The binder covers a largely hydrophobic patch on Rpo11, a subunit of DNA-directed RNA polymerase from Thermoplasmata. The patch lies between the target's helices and its N-terminal strand, with charged residues around the rim.

Target sequence: MEIVVKKNTKKEIEFEVIDENTILNPLKQKLLTNKDVEYAEWSIDHPLLSNPTFYVRVKKGGAKEAVKKAIEELKKEIDTLRKKMEE

The starting design is a minibinder of 94 residues: SLEKILYFFLVAIGLPESKEFEDFIKELKKSLKSGKSLKKYSDKKDKDGNKIIWEREIKYDGETYFVEIIIKDGKLYLVIKDENGNEEFRMRLN

Here is the predicted structure of the unmutated complex.
């Protein structure tokens, strides 16, 4: 998987995802549960010619911190599901 | 696996805030001002001939991986590879 950062400010992050896109919907849904996140979405301008671009904007705190928190929460949920399957 | 992808992403977005990375950037800035080469960092090259300017070992699920900063076509990349040198993750930094 390759990630190309397009924008990285305090309030906004935009990145392109190459070769692997399984993270996009889980990350979007987790970010949208965060009340500090104003907008989170991904899109593909040309499905055959372009890669997905993910965009997030926060109204409070930092965008990088919001993304980091979302990823940490997703990891916990996957780990919990894995442990329950092992029971 | 999605769990491994999430872990590597977490490592990549946390790295620019690490003490080691901050020290690396500081040394790079000094080198640019003085014209002096970076003595602390190897002139090693990856499999494709790209210069590896920074490298650190990490562990995931009991296995060893390497986090590298490389220069390719004038751009900085964070690359994560396994012990055998197979690439698992890449992020362009600029």
């Amino acid at each position: 998987m390759e990630i190309v950062v397009k924008k990285n400010t305090k309030k906004e992050i935009e990145f392109e995802v190459i070769d692997e896109n399984t993270i996009l919907n889980p990350l979007k849904q987790k970010l949208l549960t965060n009340k500090d996140v104003e907008y989170a979405e991904w899109s593909i301008d040309h499905p055959l010619l372009s890669n997905p671009t993910f965009y997030v904007r926060v109204k409070k705190g930092g965008a990088k911190e919001a993304v980091k928190k979302a990823i940490e929460e997703l990891k916990k949920e996957i780990d919990t599901l894995r442990k329950k399957m092992e029971e | 696996s999605l769990e491994k992808i999430l872990y590597f992403f977490l490592v990549a977005i946390g790295l620019p805030e690490s003490k080691e990375f901050e020290d690396f950037i500081k040394e790079l800035k000094k080198s640019l001002k003085s014209g002096k080469s970076l003595k602390k960092y190897s002139d090693k090259k990856d499999k494709d001939g790209n210069k590896i300017i920074w490298e650190r070992e990490i562990k995931y699920d009991g296995e060893t991986y390497f986090v590298e900063i490389i220069i390719k076509d004038g751009k900085l990349y964070l690359v994560i590879k396994d012990e055998n040198g197979n690439e698992e993750f890449r992020m362009r930094l600029n």

Its first helix lies against target I23, I71, L74 and I78, while its fourth strand forms backbone hydrogen bonds with target M1 and I3. Each candidate makes one or more swaps in the incumbent, the best design so far, and is compared with it. All structures and effects here come from computational prediction of the interface, not from measurement.

## Candidate 1

Predicted affinity after L2->I, F9->H, E88->P and F89->M is greatly reduced. The complex cannot be modelled reliably, so only the old contacts can guide us.

Binder F9 sits among target I3, F15, I23 and I71, a greasy setting that probably suits polar histidine poorly. Binder L2 meets target I23 and I78, and F89 covers target M1 and I3. E88 only grazes the target, but proline could distort its strand. Any of these swaps may contribute, and the incumbent stays.

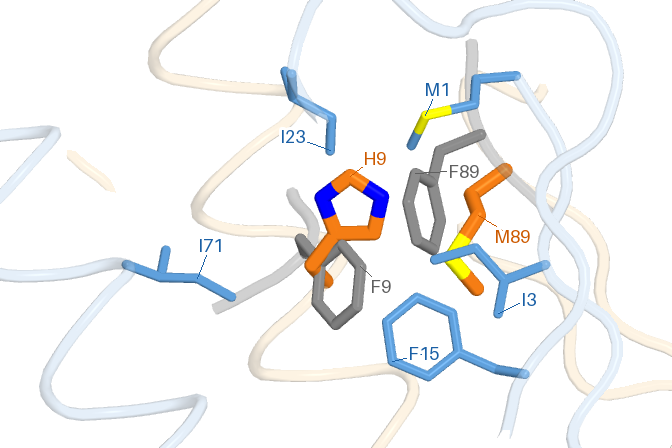
F9->H and F89->M beside target M1, I3, F15, I23 and I71, with old side chains gray, new ones orange and target residues blue. Each close-up shows one of several predicted models, with close polar atoms joined by dashes; the discussion ignores those that don't recur across predictions.

## Candidate 2

One would expect the variant with P16->M and M91->V to bind more tightly than the incumbent.

In the binder's first helix, P16 just brushes target K64, and methionine adds light contact with target V5 and N8. In the fourth strand, valine keeps the contact with target I3 but gives up V5. Elsewhere, binder L10 gains target I71 and K75, and binder I13 gains target K64. Removing a helical proline and placing valine in a strand may both help the binder settle, though their effects cannot be separated. Both swaps carry forward.

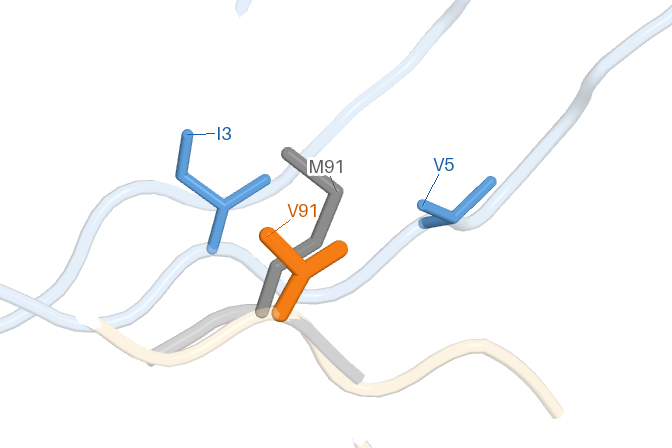
M91->V beside target I3 and V5.

## Candidate 3

The pair L6->M and R92->Q is predicted to give a much worse binder.

No dependable placement emerges. In the incumbent, binder L6 fits against target I71, L74 and K75, where flexible methionine may fill the space less well. Binder R92 lies on target V4 and hydrogen-bonds to target I3 and V5. Those bonds use the backbone, so glutamine could in principle keep them. The cause remains open, and neither swap is kept.

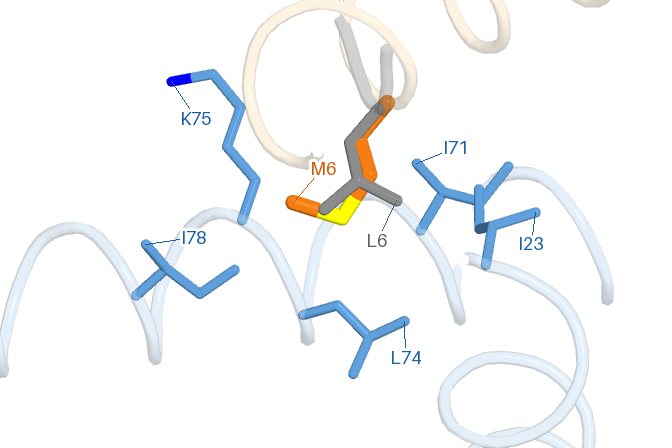
L6->M beside target I23, I71, L74, K75 and I78.

## Candidate 4

In silico, the binder swap I71->L should lower affinity.

This position, in the binder's second strand, has no lasting contact with the target as either residue. Yet binder F9 loses target I3, and binder L10 loses target K75. A change in internal packing may shift the binding helix, so isoleucine stays.

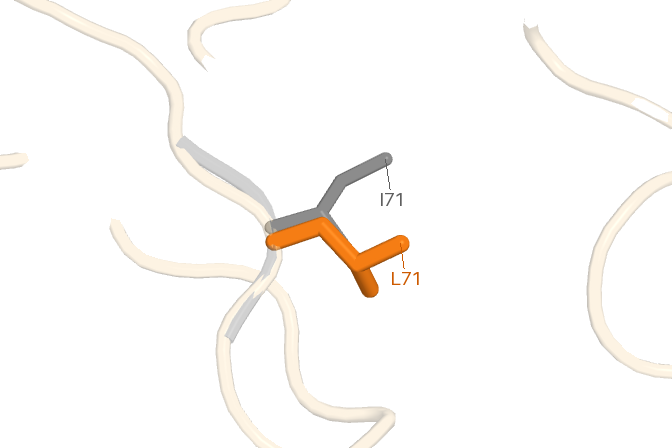
Binder I71->L, with no target residue near enough to draw.

## Candidate 5

After F9->Y, R90->K and V91->I, computed affinity falls sharply.

The binder's position on the target becomes uncertain. Tyrosine would bring a hydroxyl into the hydrophobic site around binder F9, and burying that group without a partner is costly. The other swaps alter the paired strand, where binder R90 lies along target E2 and V91 meets target I3. The hydroxyl is a plausible cause but is not tested alone. The incumbent stands.

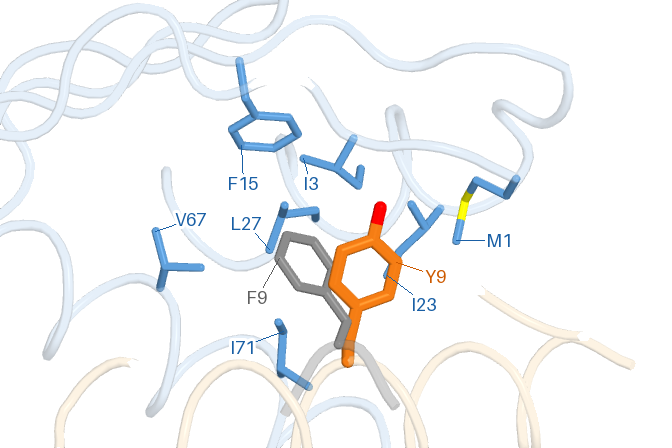
F9->Y among target I3, F15, I23, L27, V67 and I71.

## Candidate 6

With E22->Y and V91->M, one would expect far weaker binding.

Binder E22, in the second helix, forms a salt bridge with target K64 that tyrosine cannot make. Methionine at 91 restores the starting residue beside target I3, so it is at least tolerated in another background. That casts some suspicion on the lost charge, but there is no trustworthy model of the complex to check. Both swaps are dropped.

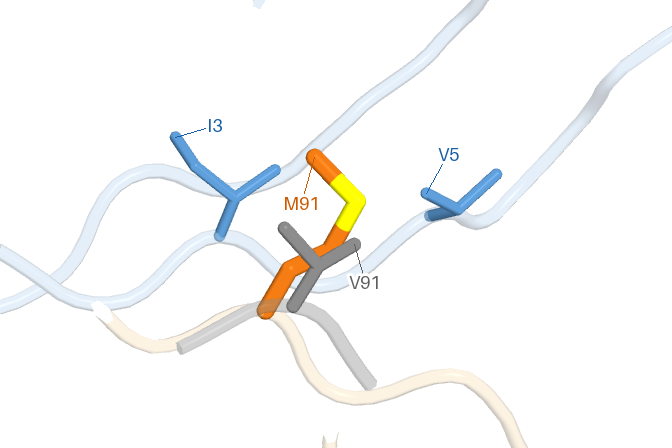
V91->M beside target I3 and V5.

## Candidate 7

The combination E3->M, E22->H, R90->K and V91->L probably makes a far worse binder, by prediction.

Again the bound arrangement is unresolved. The swaps remove the acidic partners in salt bridges from binder E3 to target R82 and from binder E22 to target K64. They also change the side chains facing target E2 and I3. Relieving the repulsion between binder E3 and target D79 apparently does not compensate, and the incumbent remains.

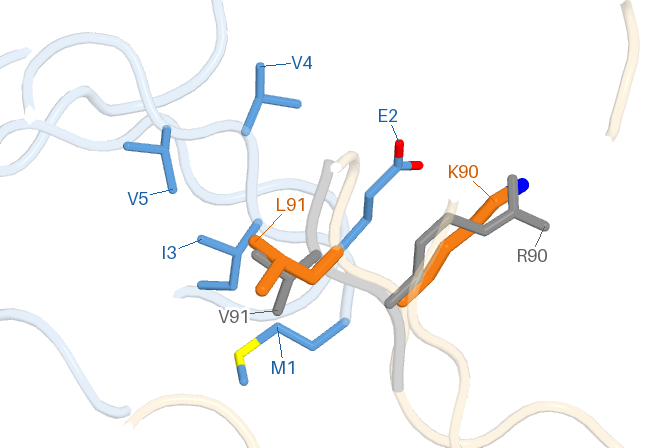
R90->K and V91->L along target M1, E2, I3, V4 and V5.

## Candidate 8

In silico, I53->F should raise affinity.

Neither side chain, in the binder's first strand, makes sustained contact with the target. Elsewhere, binder M16 now rests against target V5, and binder R92 is no longer close to the like charge of target K6. The larger ring may adjust the fold that supports the interface, though this is an inference. F53 joins the incumbent.

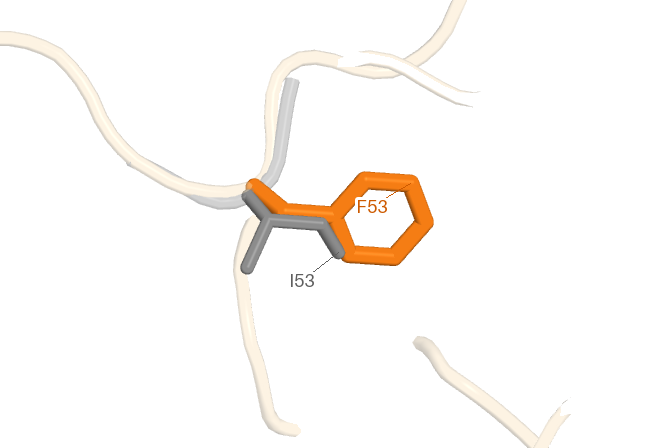
I53->F, with no target residue within drawing range.

## Candidate 9

Predicted affinity improves after F9->M, E17->M, D23->N and K51->P.

Binder M9 keeps target I3, I23 and I71 while losing F15, so an aromatic ring is not essential here. Binder E17 has a salt bridge with target K68 but also sits near the like charge of target E65. Methionine gives up both and lies against target K64, E65 and K68, whose carbon chains offer nonpolar surface.

Binder positions 23 and 51 stay off the interface, and binder R92 approaches target K6 again. No single swap can take the credit, and all four carry forward.

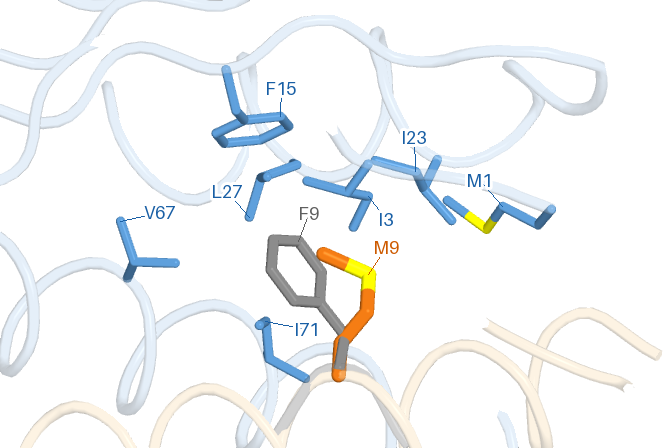
F9->M among target I3, F15, I23, L27, V67 and I71.

## Candidate 10

The variant with G14->K, S18->N and F66->Y would be expected to bind more tightly.

Binder G14 has no steady contact, whereas lysine reaches target K68, which binder L10 now leaves. Both lysines are positive, so any benefit presumably comes from their carbon chains meeting, or from lysine favoring a helix more than glycine does. Binder positions 18 and 66 remain out of contact but may help indirectly. This candidate becomes the incumbent.

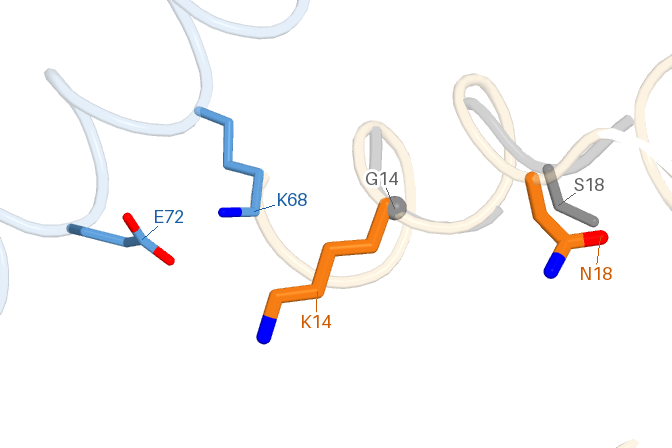
G14->K and S18->N, shown with target K68 and E72.

## Candidate 11

Together, E3->K, L6->I, M9->Y and R90->I are predicted to make a much poorer binder.

The model cannot settle on a binding mode. Lysine at binder position 3 could pair with target D79, but would face R82 with a like charge. Isoleucine changes the shape offered to target I71, L74 and K75, and tyrosine again brings a hydroxyl to the hydrophobic center. The arginine beside target E2 also disappears. Blame cannot be divided, and nothing is kept.

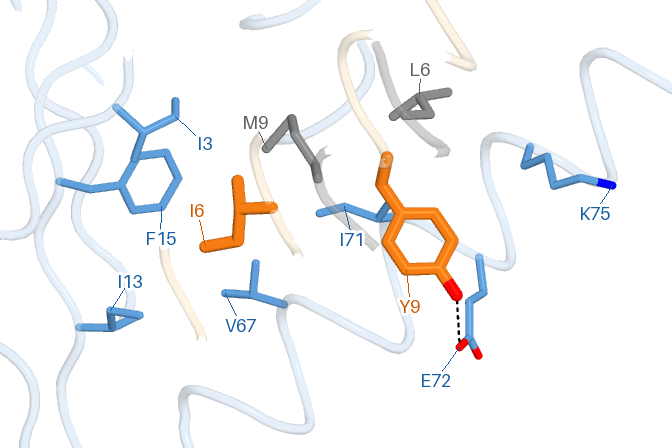
M9->Y and L6->I near target I3, F15, V67, I71 and K75.

## Candidate 12

In silico, I5->K, I13->E, R90->L and R92->V should lower affinity greatly.

No credible complex results. Binder I5 covers target M1, E20 and I23, while binder I13 lies against target K64, V67 and K68. The new charges have possible partners nearby, but would probably cover target I23 and V67 poorly. Both strand arginines change too, which clouds the explanation. The incumbent holds.

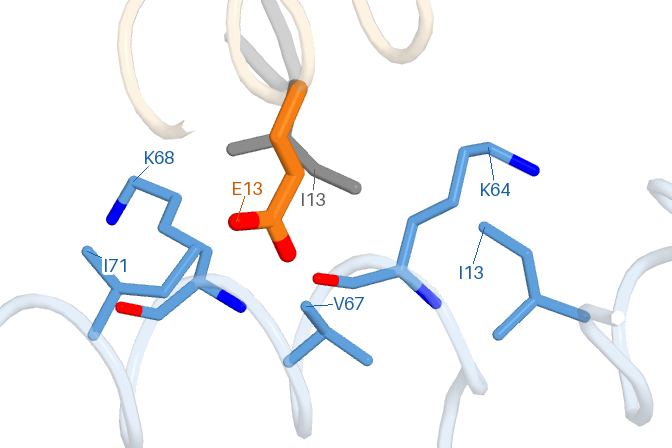
I13->E, laid onto the earlier design's pose, near target I13, K64, V67, K68 and I71.

## Candidate 13

Computed affinity after I5->G and E88->K is much reduced.

Binder G5 loses target E20 and I23 and only skims M1. Binder M9 shifts from target I3 toward M1 and F15, and binder I13 loses target V67. Position 88 grazes target M1 with either charge. Glycine, which leaves a gap and tends to loosen helices, is the likelier cause. Neither swap is retained.

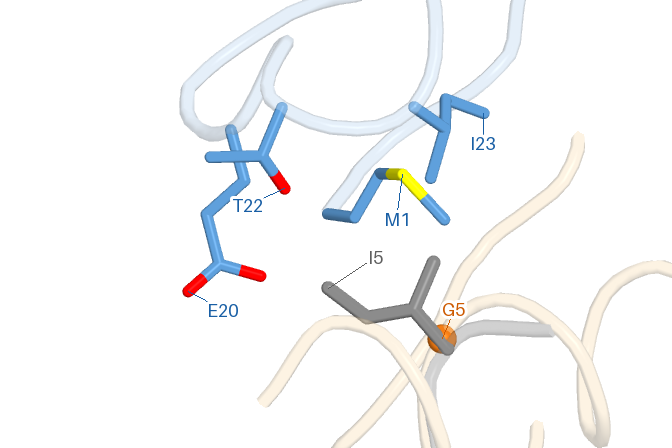
I5->G beside target M1, E20, T22 and I23.

## Candidate 14

One would expect the variant with Y7->F and V67->A to bind about as tightly as the incumbent.

Binder position 7 brushes target K75 with or without its hydroxyl, and binder position 67 lies off the interface. Binder I13 loses target V67 at little apparent cost. With no clear gain, the incumbent stays.

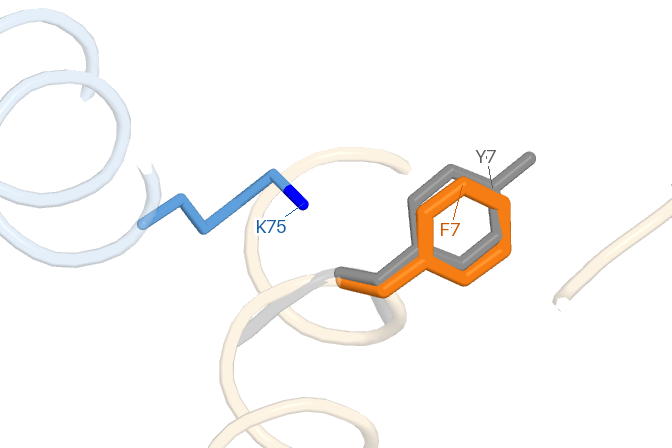
Y7->F beside target K75.

## Candidate 15

M17->S with N18->D is probably a worse binder, according to the prediction.

Serine is too short to replace binder M17: it loses target K68 and keeps only glancing contact with K64 and E65. This supports a role for a long side chain here, although the new charge at binder loop position 18 could also matter without touching the target. Both swaps are set aside.

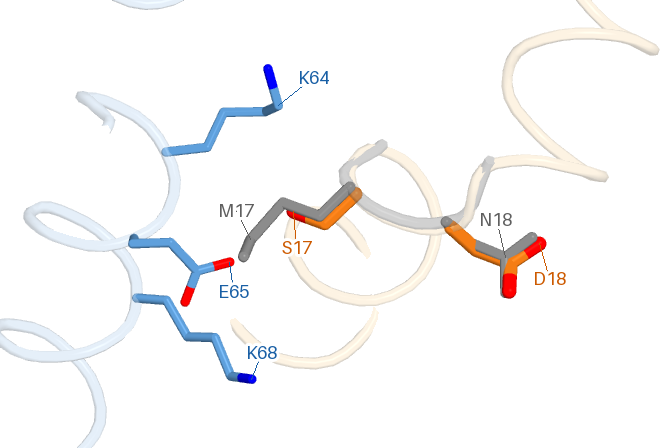
M17->S and N18->D near target K64, E65 and K68.

## Candidate 16

In silico, I5->L should lower affinity.

Leucine keeps target M1 and E20 but loses I23, and binder I13 loses target V67. Since leucine and isoleucine are the same size, this lone swap suggests that the position of the branch matters. I5 stays.

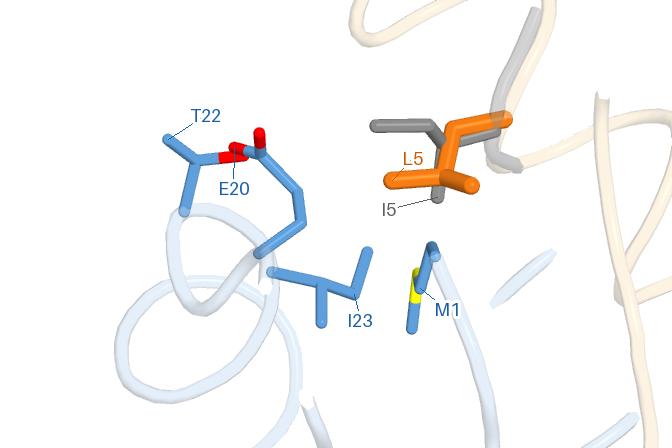
I5->L beside target M1, E20, T22 and I23.

## What the target asks of a binder

Candidate 10 is the best design overall, with a confidently modelled interface and far better predicted binding than the start. It carries F9->M, G14->K, P16->M, E17->M, S18->N, D23->N, K51->P, I53->F, F66->Y and M91->V.

Final sequence: SLEKILYFMLVAIKLMMNKEFENFIKELKKSLKSGKSLKKYSDKKDKDGNPIFWEREIKYDGETYYVEIIIKDGKLYLVIKDENGNEEFRVRLN

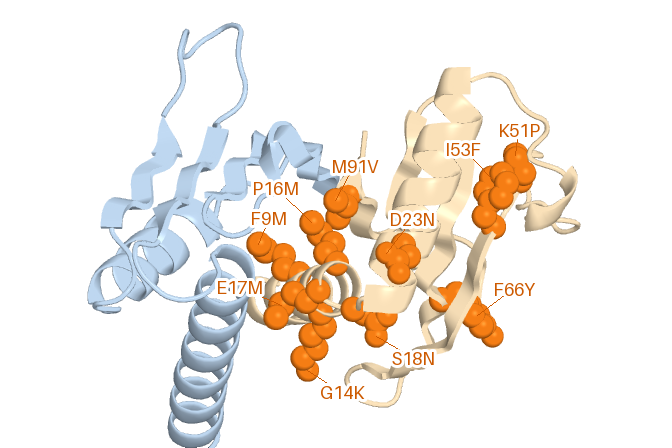
The final complex, with the target pale blue, the binder pale orange and side chains that differ from the start as orange spheres.

The predictions favor a hydrophobic helix face, formed by binder L2, I5, L6, M9, L10 and I13, over target I3, I23, V67, I71, L74 and I78. Position 5 prefers isoleucine to leucine, while position 9 accepts methionine or phenylalanine. At the rim, they favor long side chains at binder 14 and 17, lying against target K68 and its neighbors, and keeping binder E3 opposite target R82.

They also favor a strand paired with the target's N-terminus, with binder F89 and V91 covering target I3, and R90 and R92 supplying backbone hydrogen bonds. Behind the interface, phenylalanine at binder 53 and isoleucine at binder 71 are preferred.

The changes to avoid are polar groups at binder 5, 9 or 13, glycine at 5, a short side chain at 17, and loss of the glutamates at 3 or 22. These warnings rest on swaps made in combination, so they are less certain than the preferences shown by single swaps.